# Side-chain replacements in a minibinder against SecB

The target was the protein-export protein SecB from *Erythrobacter litoralis*.

Target sequence: MADEGDVLTDLDMDPAAGGNGADNRPTAGFITQYIKDMSVENPNAPGVYQWQEQPQIDLQFNIGANAVNEEVTEVELKINVEAKTDQGALYIIELVYAGLVGIRNLGDDQAHMFVYAEAPRILFPFARRVIADATRDLGFQPLMLDPIDFNGLYMQRLQQKAAEEAQGEGGETPAGDA

Starting binder sequence: GRIIIIIPMPKMKNKKGEEKAYEVKLEFDFDDEDYKKFYEFLDELNYADYDEDGEIARKFLYDVLGEEKFDKIFQ

In silico complex, binder last:
Amino acid sequence: MADEGDVLTDLDMDPAAGGNGADNRPTAGFITQYIKDMSVENPNAPGVYQWQEQPQIDLQFNIGANAVNEEVTEVELKINVEAKTDQGALYIIELVYAGLVGIRNLGDDQAHMFVYAEAPRILFPFARRVIADATRDLGFQPLMLDPIDFNGLYMQRLQQKAAEEAQGEGGETPAGDA
Amino acid sequence: GRIIIIIPMPKMKNKKGEEKAYEVKLEFDFDDEDYKKFYEFLDELNYADYDEDGEIARKFLYDVLGEEKFDKIFQ
Repeated sequence: MADEGDVLTDLDMDPAAGGNGADNRPTAGFITQYIKDMSVENPNAPGVYQWQEQPQIDLQFNIGANAVNEEVTEVELKINVEAKTDQGALYIIELVYAGLVGIRNLGDDQAHMFVYAEAPRILFPFARRVIADATRDLGFQPLMLDPIDFNGLYMQRLQQKAAEEAQGEGGETPAGDA
Repeated sequence: GRIIIIIPMPKMKNKKGEEKAYEVKLEFDFDDEDYKKFYEFLDELNYADYDEDGEIARKFLYDVLGEEKFDKIFQ
């Protein structure tokens, strides 16, 4: 079959890798990736190509997750980029880059970490390429995004949640009743 | 534990010089040395210049698949 171009060979789970009838091995799968949504604006073309000022790059990102079924979650890496000068925007890009993650036999904490730290880490370099290609095609130097520490952000959020729970649990019994 | 990752690789040239987009299925154990190589590959992509992605992907696939499987896919 078309084995040179879009090669996704017949890739079933290998039955020899585990017990077929009661497969209880922890398994995580990154099943597919895709541009879910993309907006690209070049609002000041063609005059923008005469501008001399170096642009400021504003970058924002967010991670989303949408349950598809009991084992599959759609993870979204949302990246918003604006390049601008005092004269106006060179470009505005809004990207939702997504992937389907299948999880079986992972504990809730492990599954949560995979969805909110691991999956974005896997998605990011490919989203980075999408943005680089888009900015190149807009007629500018390709924007090469710097890495994001998704594991660090995830751990920071765990610490914040733990601190909020300790504050709620550590509250003094009110002596002011009465 | 087991991880299966299907990746849209950066575009790479085949023997005819055509840039093609490939999807590759990778299977690792969680503590496999090849899984560690996968994360090194992602890290290399995160620091790549615009034109470097294809060669980084080619080298990674050669390293993980080995010569025989690599040649079968890429001719």

All structures, and all gains or losses in binding, were computed rather than measured.

## Trial 1. R2K and D53E

R2K and D53E were evaluated together, and their predicted effect on binding was neutral. In the binder's first strand, Lys2 kept the backbone hydrogen bonds to target Pro26 and Ala28 but rested against Thr27 instead of Arg25. In its second helix, Glu53 formed salt bridges with target Arg128 and Arg129, whereas Asp53 had only grazed Arg129. The two effects could not be separated, and the starting design remained the baseline.

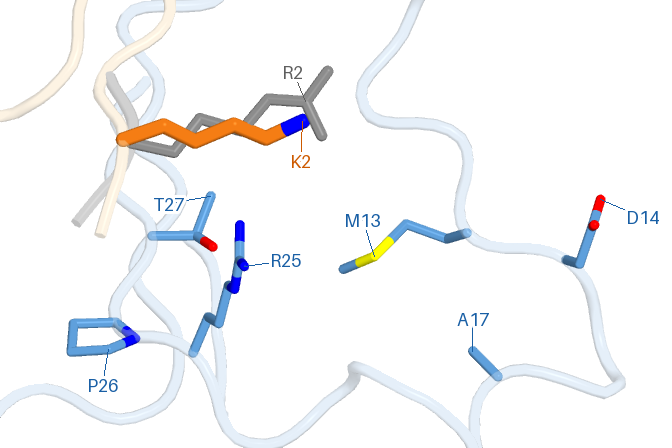
R2K, with the old side chain in gray, the new one in orange and target residues, including Arg25, Pro26 and Thr27, in blue. These views use one predicted model apiece and draw its polar contacts as dashes; some don't hold up in repeat predictions, and the text doesn't count them.

## Trial 2. D29E

For the D29E variant, predicted affinity rose above the baseline. Asp29, in the binder's third strand, had no persistent partner, whereas Glu29 formed a salt bridge with target Arg25. The extra methylene probably brought the carboxylate within reach. D29E was carried forward.

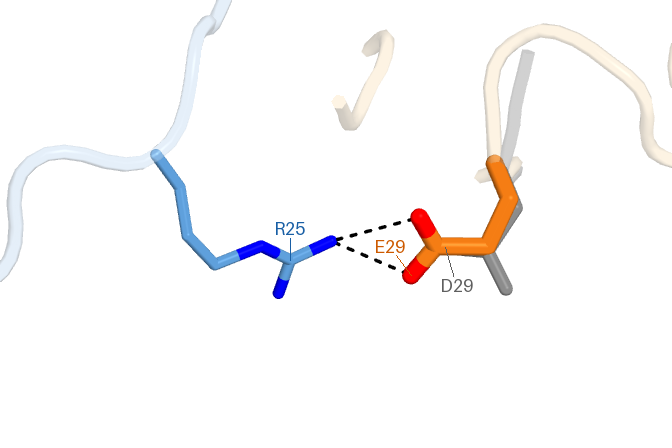
D29E beside target Arg25.

## Trial 3. K25E

The K25E variant was expected to bind less tightly than the baseline. Lys25, in the binder's third strand, had brushed target Leu8, Thr9 and Leu11. Glu25 made no lasting contact, and the binder shifted. That target loop also carries Asp6, Asp10 and Asp12, which may have repelled the new carboxylate. Lys25 was retained.

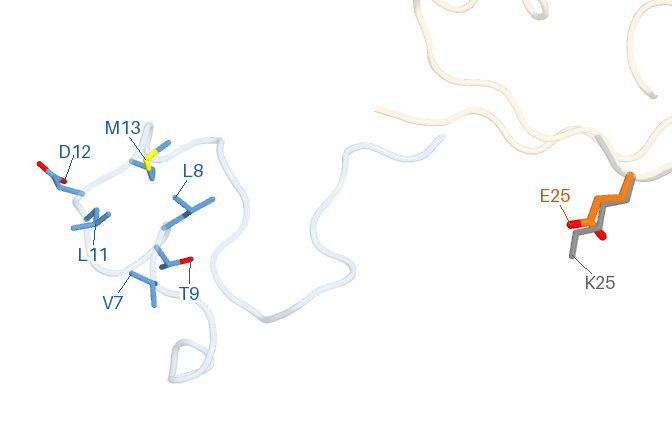
K25E near target Leu8, Thr9, Leu11 and Asp12.

## Trial 4. D53Q

With D53Q in place, the binder fell far below the baseline in predicted binding. In this baseline, binder Asp53 formed a salt bridge with target Arg129; the neutral Gln53 lay against that arginine and hydrogen-bonded to it instead. Binder Arg2 and Ile4 also lost their backbone bonds to target Ala28. The arginine-rich target helix appeared to favor a negative charge here, and the replacement was discarded.

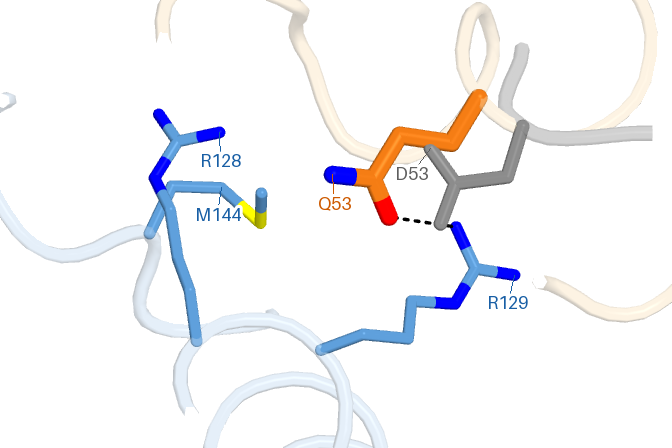
D53Q with target Arg128, Arg129 and Met144.

## Trial 5. R2I

When R2I was assessed, the predicted effect on binding was neutral. Binder Arg2 had formed a salt bridge with target Asp23 and a hydrogen bond with Thr27, but lay near the similarly charged Arg25. Ile2 packed against target Pro15 and Arg25 and preserved the backbone pairing, while binder Glu29 lost its salt bridge. Reduced repulsion and new packing may have offset the polar losses. The baseline was unchanged.

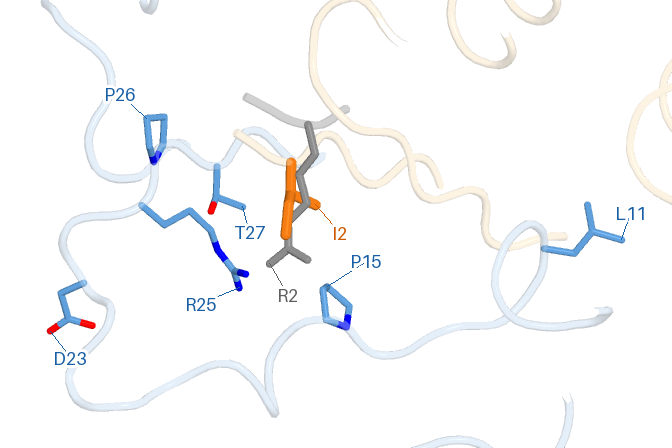
R2I among target Pro15, Asp23, Arg25 and Thr27.

## Trial 6. Y50F

Computed affinity fell sharply for the Y50F variant. From a binder loop, Tyr50 had packed against target Arg129, Ala132, Asp133, Arg136, Pro142 and Met144, and hydrogen-bonded to Asp133. The variant could not be placed reliably on the target, so its contacts were unknown. Removing the hydroxyl plausibly left a nonpolar ring poorly matched to its charged neighbors. Tyr50 was kept.

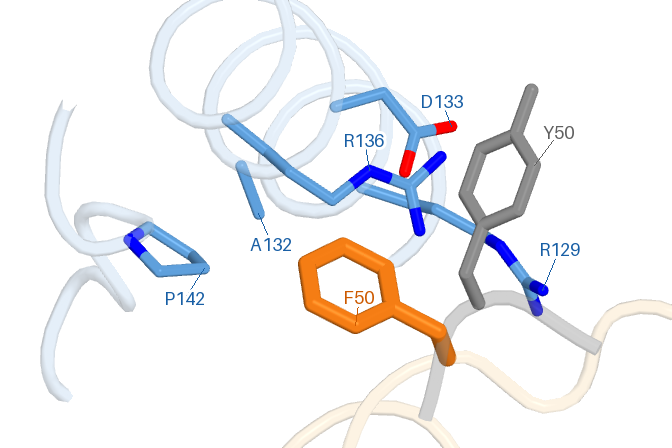
Y50F, with the old binder superposed on the new pose, near target Arg129, Asp133 and Arg136.

## Trial 7. Y50E

Taken alone, Y50E was predicted to leave binding about as tight as in the baseline. Binder Glu50 lost much of the ring's packing and lay near the negative charge of target Asp133, but formed a salt bridge with Arg136 as the binder repositioned. Together with Y50F, this suggested that a polar partnership mattered more here than an aromatic ring. The replacement was not adopted.

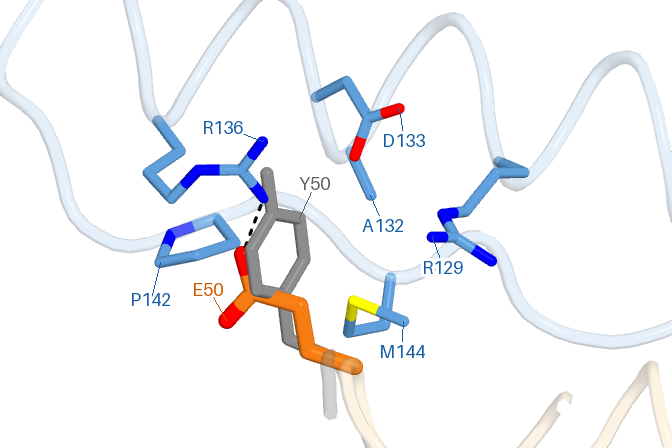
Y50E with target Asp133, Arg136 and Pro142.

## Trial 8. E23N

Carrying E23N, the binder roughly matched the baseline in modelled binding. Glu23, in its third strand, had paired through the backbone with target Val7. Asn23 instead touched target Ala2, which also gained a backbone bond to binder Ala21. One set of loop contacts seemed to substitute for another, and the baseline stood.

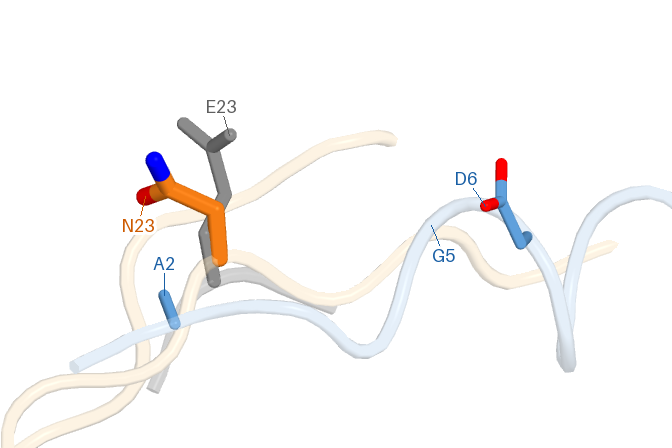
E23N near target Ala2, Gly5 and Asp6.

## Trial 9. I5A

I5A was evaluated, and its predicted effect was probably unfavorable. Ile5, in the binder's first strand, had packed against target Phe30, which Ala5 scarcely reached, and the binder moved. A methyl group may have been too small to cover the aromatic ring. Ile5 stayed in the baseline.

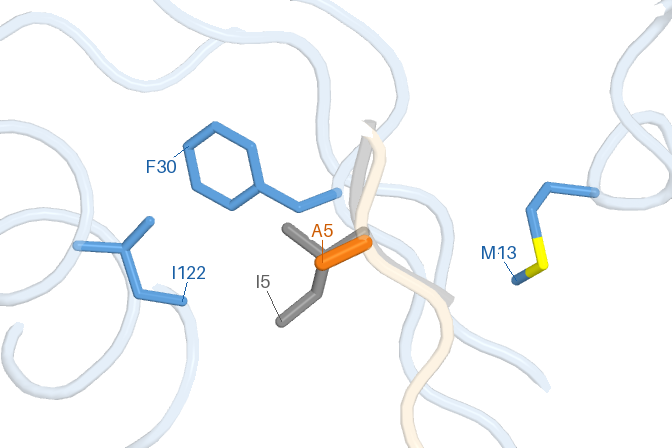
I5A with target Met13, Phe30 and Ile122.

## Trial 10. D53E

For the D53E variant, predicted affinity rose slightly. Binder Glu53, like Asp53, formed a salt bridge with target Arg129, so the contacts did not explain the gain. The result fitted a preference for an acid here, although the same replacement had brought no net benefit alongside R2K in the starting design. D53E joined the baseline.

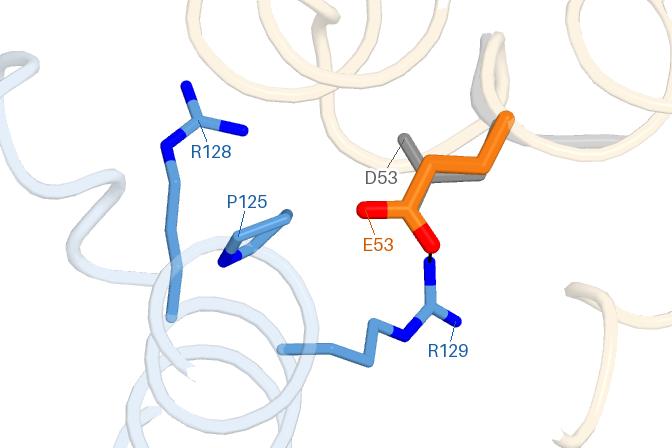
D53E beside target Pro125, Arg128 and Arg129.

## Trial 11. F38M

On its own, F38M was expected to make binding far weaker than in the baseline. Phe38, in the binder's first helix, had rested on target Ile122, whereas Met38 found no stable contact. The backbone bond from binder Ile6 to target Phe30 disappeared, as did the salt bridge of binder Glu29. The rigid ring may have supported the surrounding interface better than a flexible chain could. Phe38 was retained.

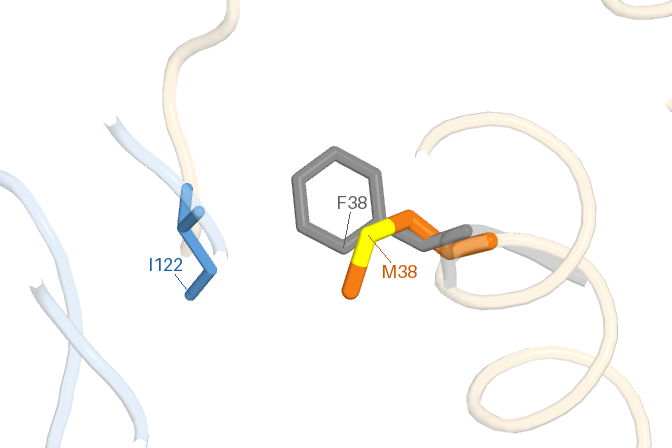
F38M next to target Ile122.

## Trial 12. E23R

With E23R in place, the binder slightly outperformed the baseline in predicted binding. Binder Glu23 had no consistent contact in this baseline, whereas Arg23 made backbone hydrogen bonds with target Val7 and Thr9. Binder Lys25 also paired with the backbone of target Leu11. A positive charge may have helped draw the acidic target loop alongside the third strand, although Arg23 itself formed no salt bridge. E23R was carried forward.

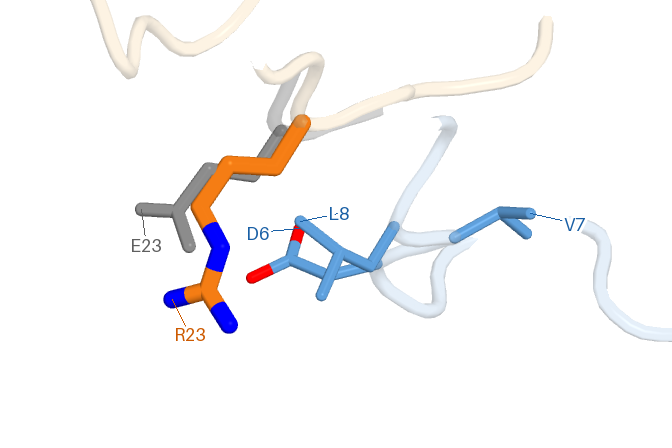
E23R alongside target Asp6, Val7 and Leu8.

## Trial 13. I3D

The prediction for I3D was strongly unfavorable. Ile3, in the binder's first strand, had only skimmed target Ala28. Asp3 hydrogen-bonded to that residue's backbone, but the binder shifted, and its own backbone bonds to target Pro26 and Ala28 were lost. Aspartate is poorly suited to strands and may have competed with the normal pairing. The replacement was rejected.

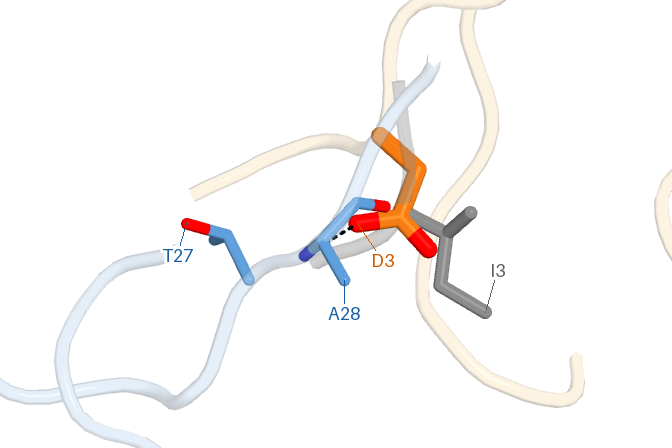
I3D with target Thr27 and Ala28.

## Trial 14. I5L and Y39L

For the variant combining I5L and Y39L, predicted affinity rose. Binder Leu5 packed against target Phe30, which Ile5 touched only lightly in this baseline. In the binder's first helix, Leu39 lay against target Arg121 as Tyr39 had, and Leu45 regained contact with target Phe126. Closer hydrophobic packing was a plausible cause, but neither replacement could be credited alone. Both were kept.

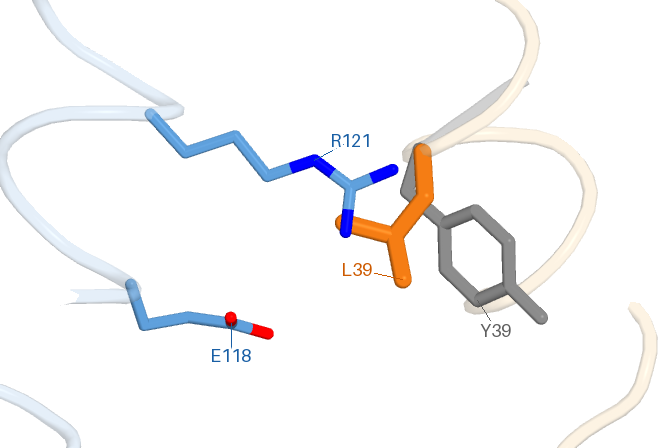
Y39L near target Glu118 and Arg121.

## Final design and target preferences

The best design combined I5L, E23R, D29E, Y39L and D53E, and was predicted to bind far better than the start.

Final sequence: GRIILIIPMPKMKNKKGEEKAYRVKLEFEFDDEDYKKFLEFLDELNYADYDEEGEIARKFLYDVLGEEKFDKIFQ

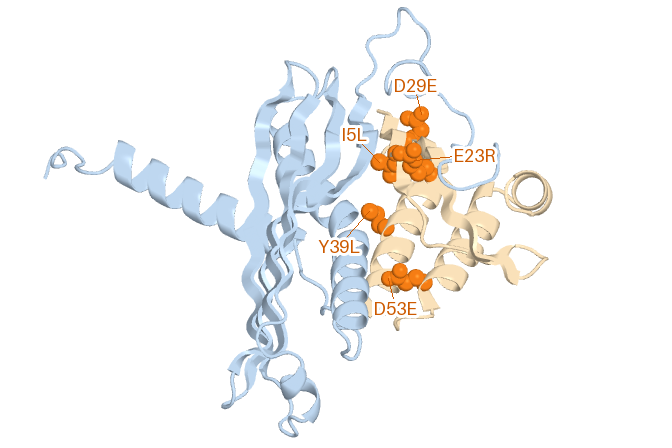
The final complex, with the target in pale blue, the binder in pale orange and side chains that differ from the start as orange spheres.

The predictions favored backbone pairing of binder positions 2, 4 and 6 with target Pro26, Ala28 and Phe30. Position 2 tolerated other side chains, whereas position 5 probably needed a bulky aliphatic residue against target Phe30. Binder Phe38 was preferred against target Ile122, beside the hydrophobic contacts of binder Leu42 and Leu45, which were not varied. Position 50 called for a polar partner, either tyrosine for target Asp133 or glutamate for Arg136.

Charge matching was also favored, with glutamates at binder positions 29 and 53 facing target Arg25 and Arg129, and basic residues at 23 and 25 along the target's acidic N-terminal loop. The predictions argued against aspartate at binder position 3, glutamate at 25, methionine at 38, phenylalanine at 50, glutamine at 53 and, less certainly, alanine at 5.